Substitutions in a minibinder against a probable dUTPase

The target was a probable deoxyuridine 5'-triphosphate nucleotidohydrolase (dUTPase).

Target sequence: MSFFVQKLSEKATIPTKGSANSAGYDLYAAAECIVPRRGKVLVDTDLAIAVPEGTYGRVAPRSGLASKHSIDTGAGVIDADYRGHVRVLLFNYSDVDFPIKVGDRIAQLILERIVNPPVILVESLEATVRGANGFGSTGV

Starting binder sequence: RTTYEILDDGSDEEIIEYFSGNLAALKNMVEEPYDREELIEKFGEEKYKEIAAKVLKIVKKYQ

All structures and binding effects described here were computed rather than measured.

The first trial, A25L, enlarged an alanine in the binder's third helix that rested against the target's Tyr28 and Gly103. Its predicted effect was to weaken binding greatly. The variant could not be placed reliably on the target. Lying against a glycine usually means lying close to the backbone, so there was probably no room for leucine.

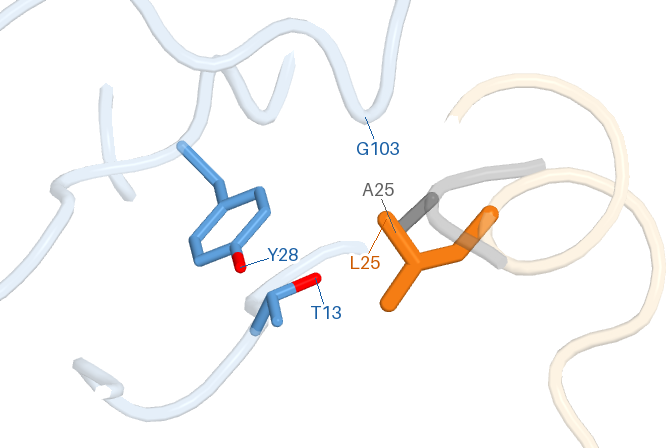
A25L near target Thr13, Tyr28 and Gly103, with the old side chain gray, the new one orange and target residues blue. Only one of the repeated predictions is pictured each time, with dashes for its possible hydrogen bonds; the text goes by what most predictions agree on, which may be fewer bonds.

Next came T3N/E50Q. Binder Thr3, in the first helix, touched target Gly18 and hydrogen-bonded to the backbone of target Lys17 through both its own backbone and its hydroxyl; binder Glu50 had no lasting contact. The variant was predicted to bind less tightly than the running best. Its position was uncertain. Loss of the hydroxyl seemed the likelier cause, though the substitutions were not separated.

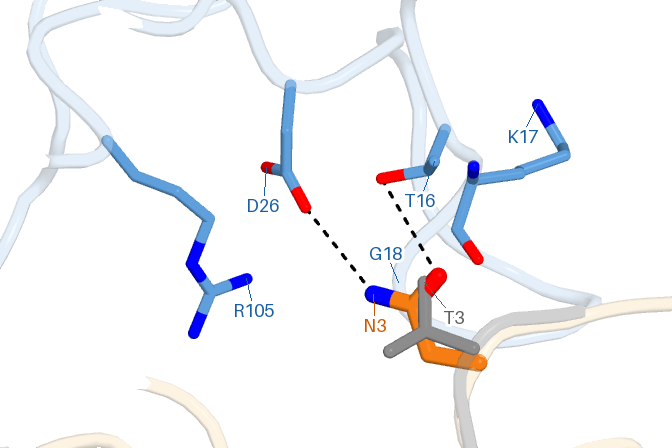
T3N with target Thr16, Lys17, Gly18, Asp26 and Arg105.

Y34E replaced a tyrosine in the binder's fourth helix that lay against target Leu65, Lys68 and His69 and hydrogen-bonded to the histidine. Relative to the running best, it weakened the modelled association. No dependable arrangement emerged, and the flexible glutamate may have given up the ring's packing without finding a substitute.

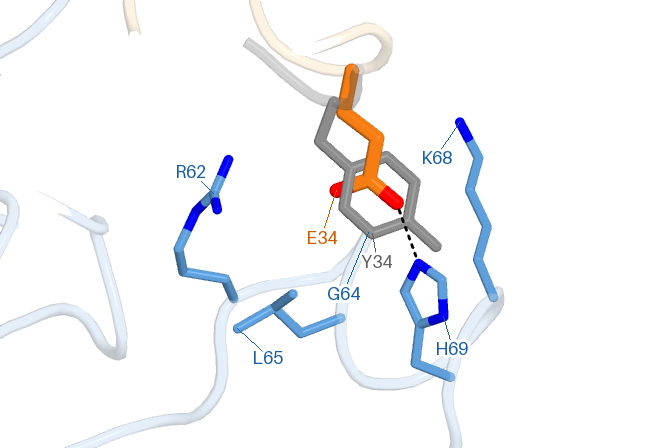
Y34E with target Arg62, Gly64, Leu65, Lys68 and His69.

E32N neutralized a binder loop glutamate that formed a salt bridge with target Lys101 but also sat near the negative charge of target Asp104. What it did to predicted binding was strengthen it, and the variant became the running best. Asn32 hydrogen-bonded to Asp104, while binder Tyr34 lost touch with target Lys68. Turning a repulsion into a hydrogen bond apparently outweighed the lost salt bridge.

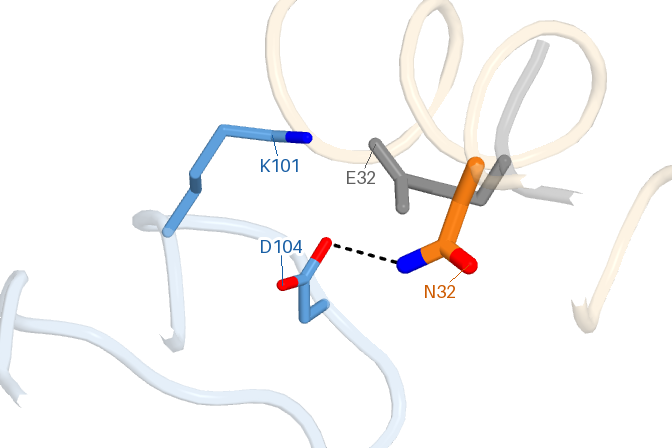
E32N with target Lys101 and Asp104.

N22D/D35N altered two polar sites. The binder's loop residue Asn22 hydrogen-bonded to target Thr13 and the Lys11 backbone, and its Asp35, in the fourth helix, paired with target Arg62 and Arg105. The variant was expected to bind far less tightly than the running best. Its placement was unresolved, and either change could have been responsible: aspartate cannot donate a hydrogen bond to a backbone carbonyl, and asparagine cannot form a salt bridge.

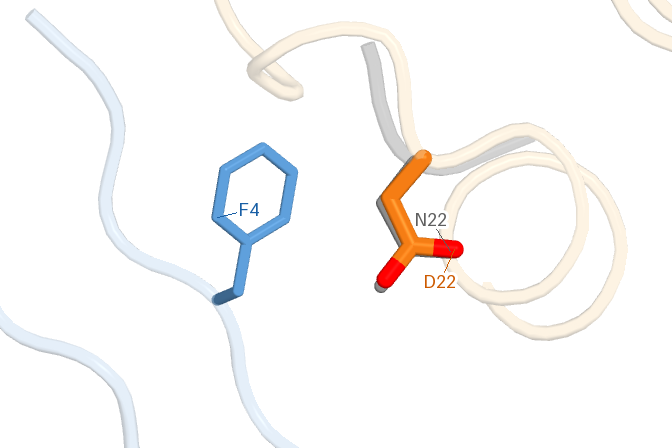
N22D with target Phe4, the old binder laid onto the new pose.

In T2M/N28E, binder Thr2 had touched target Lys17, Ser19 and Ala20. Binder Asn28, in the third helix, had lain against target Gly103 and hydrogen-bonded to Asp104 and the Val102 backbone. Relative to the running best, the pair weakened the computed association. There were no trustworthy new contacts to inspect. An acid beside Asp104 was plausibly repelled, although the methionine may also have contributed.

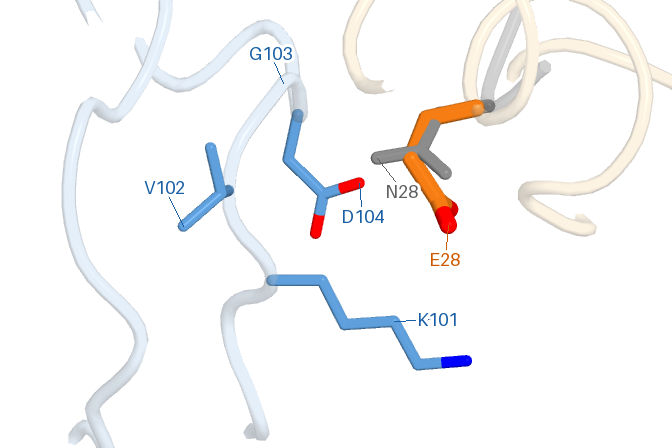
N28E with target Lys101, Val102, Gly103 and Asp104.

D35T changed only the binder aspartate that bridged target Arg62 and Arg105. Its predicted effect was weaker binding. The binder found no well-defined position, consistent with these arginines needing a negative partner that threonine could not supply.

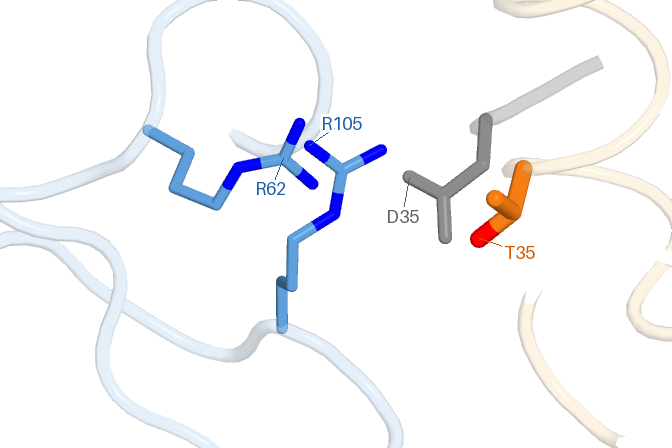
D35T with target Arg62 and Arg105.

Y34F removed the hydroxyl from binder Tyr34, which by then touched target Leu65, His69 and Phe98. Taken alone, it was predicted to leave binding about as tight as in the running best, and it was not kept. Phenylalanine settled against target Arg62, Gly64, Leu65 and Lys68, suggesting that the hydroxyl was dispensable and the ring had no single preferred seat.

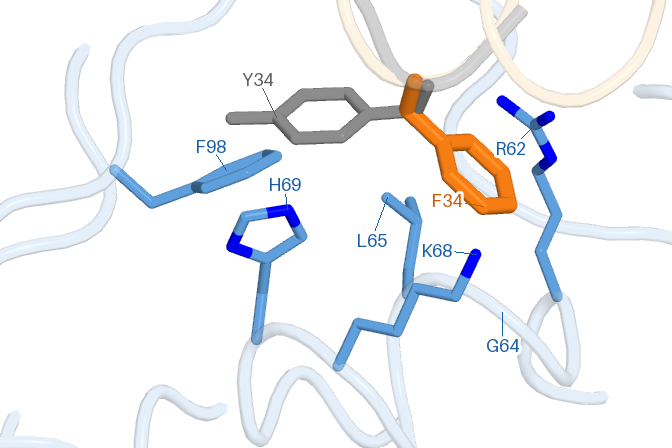
Y34F with target Arg62, Gly64, Leu65, Lys68, His69 and Phe98.

A25H returned to the binder alanine facing target Tyr28 and Gly103. Relative to the running best, it greatly weakened the predicted association. As with leucine, no reliable complex resulted. That a polar ring and a hydrophobic branch fared alike pointed to size as the problem.

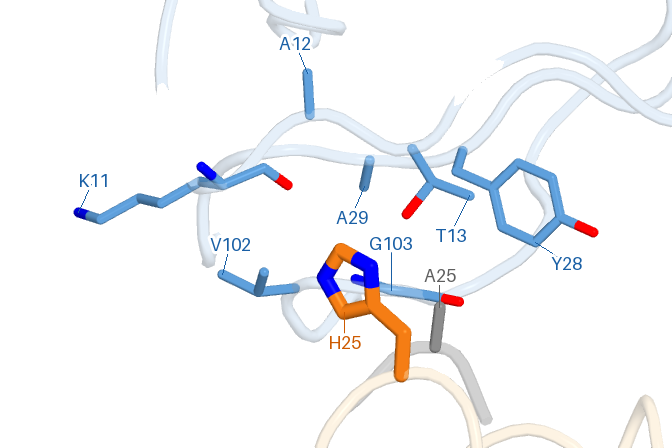
A25H with target residues including Thr13, Tyr28, Val102 and Gly103.

F19I replaced a phenylalanine in the binder's second helix that leaned on target Tyr28. It left computed binding essentially as it was, and Phe19 stayed. Isoleucine touched target Thr13 instead, binder Ser20 lost its contact with that threonine, and binder Met29 reached target Tyr28. These exchanges may have roughly cancelled.

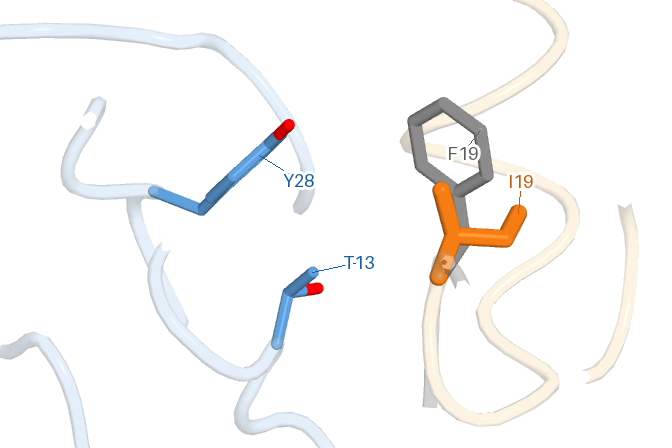
F19I with target Thr13 and Tyr28.

Y34D put a short acid in place of the binder tyrosine lying on target Leu65, His69 and Phe98. The variant was predicted to bind far more tightly than the running best, and took its place. Asp34 still touched Leu65 and His69 and gained a hydrogen bond to His69. A ring was evidently unnecessary, and the short side chain may have positioned its carboxylate better than glutamate had. Glutamate was tried before E32N, however, so length was not the only difference.

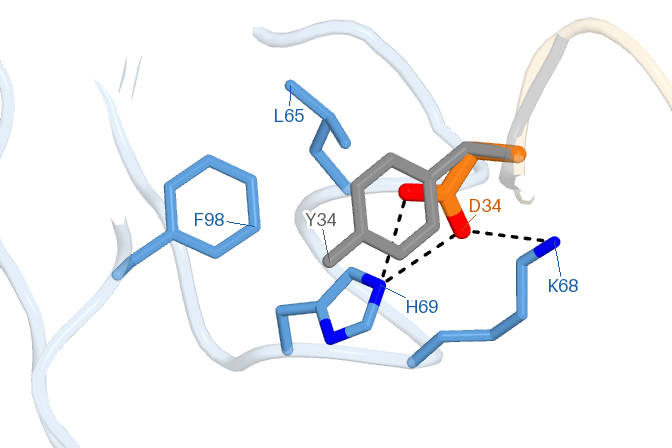
Y34D with target Leu65, Lys68, His69 and Phe98.

Y18H/P33E followed. Binder Tyr18, in the second helix, touched target Thr16 and hydrogen-bonded to the Lys17 backbone; binder Pro33, at the start of the fourth helix, had no stable contact. Relative to the running best, the pair strengthened the modelled association, and both were carried forward. His18 kept only the Thr16 contact, and Glu33 found no steady partner. Binder Thr2 gained contact with target Lys17, and binder Asn22 bonded to the target's Ala12 backbone. Meanwhile binder Ser20 lost its backbone bond to target Lys7, and binder Ala25 parted from target Thr13. These mixed shifts did not clearly explain the gain or assign it to either substitution.

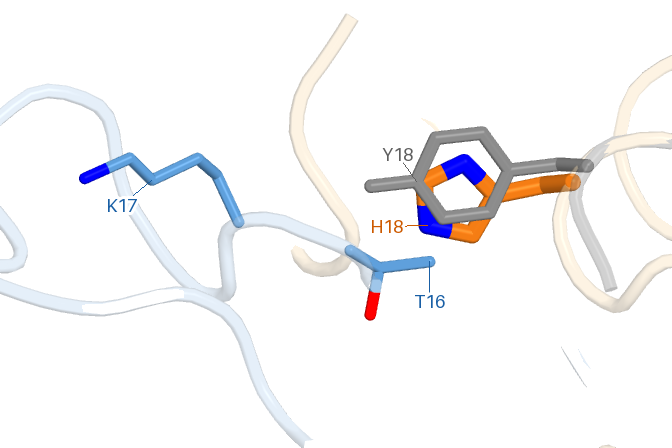
Y18H with target Thr16 and Lys17.

T3Q lengthened binder Thr3, which now hydrogen-bonded to target Thr16 as well as the Lys17 backbone and touched Gly18. Its predicted effect was to weaken binding sharply. Glutamine kept the backbone pairing and bonded to target Thr16 and Tyr28, but lost the side-chain bond to the Lys17 backbone. The recently gained contacts of binder Thr2 and Asn22 also disappeared. Together with the asparagine variant, this suggested that an amide could not reproduce the fit of threonine's hydroxyl.

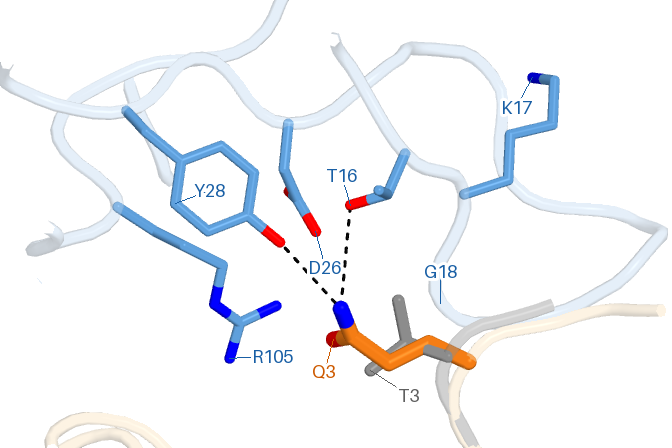
T3Q with target Thr16, Lys17, Gly18, Asp26, Tyr28 and Arg105.

S20W/N28L made two polar binder residues hydrophobic. The loop residue Ser20 touched target Thr13 and hydrogen-bonded to the Ile14 backbone, while Asn28 engaged target Val102 through Asp104. The variant was expected to bind much less tightly than the running best. It had no clear placement. Leucine could not supply the amide's hydrogen bonds and tryptophan may have crowded the loop, but their shares of the loss were unknown.

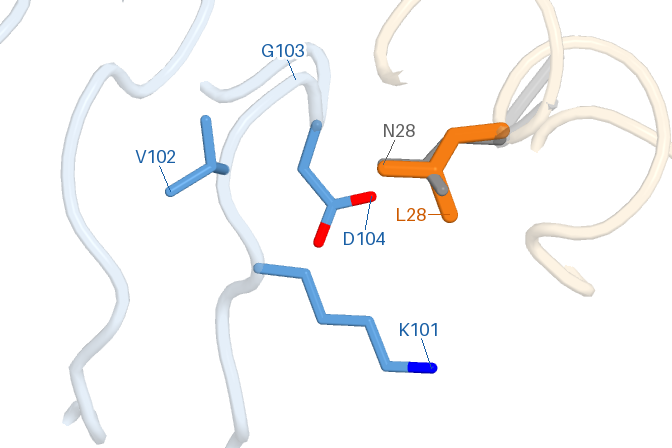
N28L with target Lys101, Val102, Gly103 and Asp104.

E38K reversed the charge of a glutamate in the binder's fourth helix that formed salt bridges with target Arg62 and Arg105. Relative to the running best, it greatly weakened the computed association. Lysine sat near Arg62, so attraction had probably become repulsion. Contacts shifted elsewhere too, and a new salt bridge from binder Asp34 to target Lys68 did not compensate.

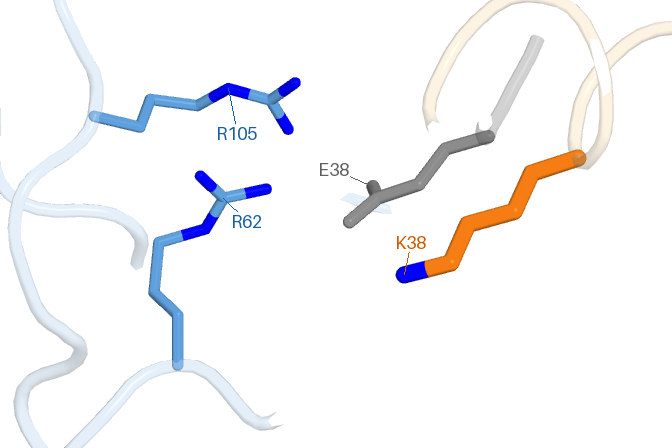
E38K with target Arg62 and Arg105.

T2S/M29Y changed binder Thr2, which lay against target Lys17, Ser19 and Ala20, and binder Met29, which lay against target Arg105. The pair left predicted binding about the same and was not adopted. Ser2 retained only Ser19, while Tyr29 still met Arg105. Among other shifts, binder Asn32 bonded to target Lys101, and binder Asp34 traded its packing for a salt bridge with target Lys68. Both sites may have been tolerant, or opposing effects may have balanced.

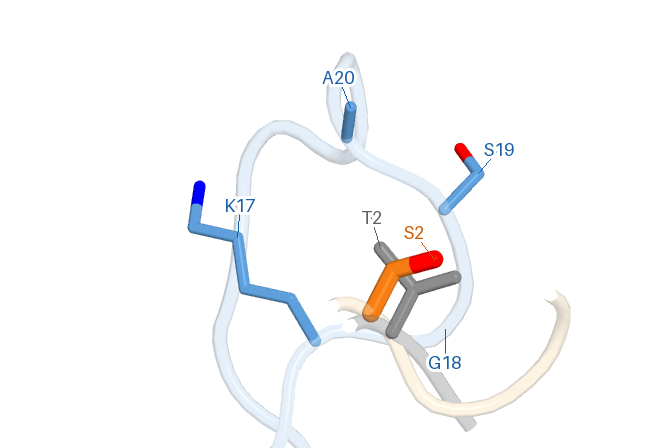
T2S with target Lys17, Gly18, Ser19 and Ala20.

S20K changed the binder serine that touched target Thr13 and bonded to the Ile14 backbone. Taken alone, it gave a variant predicted to bind far less tightly than the running best. Lysine touched Ile14 without the hydrogen bond, and binder Phe19 lost contact with target Tyr28, though binder Tyr4 gained a bond to target Arg105. As the tryptophan variant had hinted, this site seemed to need a small hydroxyl side chain.

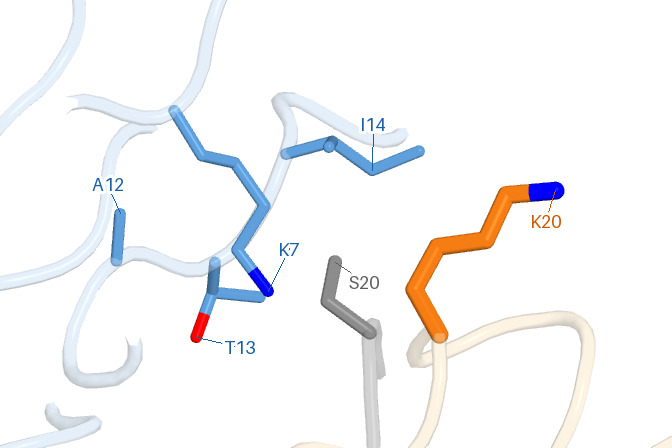
S20K with target Lys7, Ala12, Thr13 and Ile14.

N28F replaced the binder asparagine that rested on target Gly103 and bonded to Asp104 and the Val102 backbone. Relative to the running best, it greatly weakened the predicted association. The ring lay against target Lys101, Gly103 and Asp104 without those hydrogen bonds, and binder Asn32 also lost its bond to Asp104. Packing apparently could not replace the amide's ability to donate hydrogen bonds, which glutamate and leucine had also lacked.

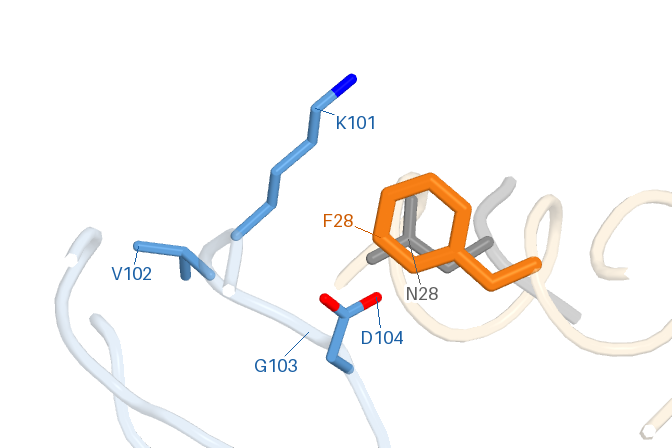
N28F with target Lys101, Val102, Gly103 and Asp104.

The best design overall carried Y18H/E32N/P33E/Y34D. It was predicted to bind far better than the starting design, with a confidently modelled interface.

Final binder sequence: RTTYEILDDGSDEEIIEHFSGNLAALKNMVENEDDREELIEKFGEEKYKEIAAKVLKIVKKYQ

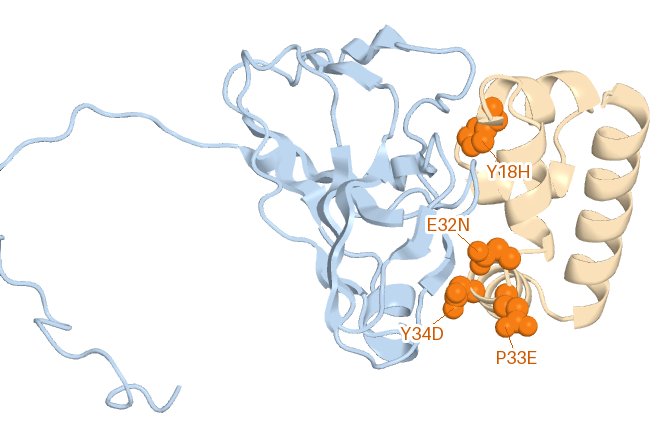
The whole final complex, with the target pale blue, the binder pale orange and the side chains that differ from the start as orange spheres.

The predictions favored a binder that met the target's exposed backbone with short polar side chains: Thr3 at target Lys17, Ser20 at target Ile14, Asn22 at target Lys11 and Ala12, and Asn28 at target Val102. Backbone pairing from binder Thr3 and Tyr4 to target Lys17 and Gly18 accompanied these bonds, and binder position 25 did best as a small alanine against target Tyr28 and Gly103.

They also favored an acidic fourth helix, with Asp35 and Glu38 facing target Arg62 and Arg105, a short Asp34 at target His69, and Glu37, which was never varied, at target Lys68. Beside target Asp104, a neutral Asn32 was preferred to an acid. Binder positions 2, 19 and 29 appeared more forgiving. The predictions argued against bulk at binder positions 20 and 25, amides at 3, loss of the amide at 28, and removal or reversal of the negative charges facing the target's arginines.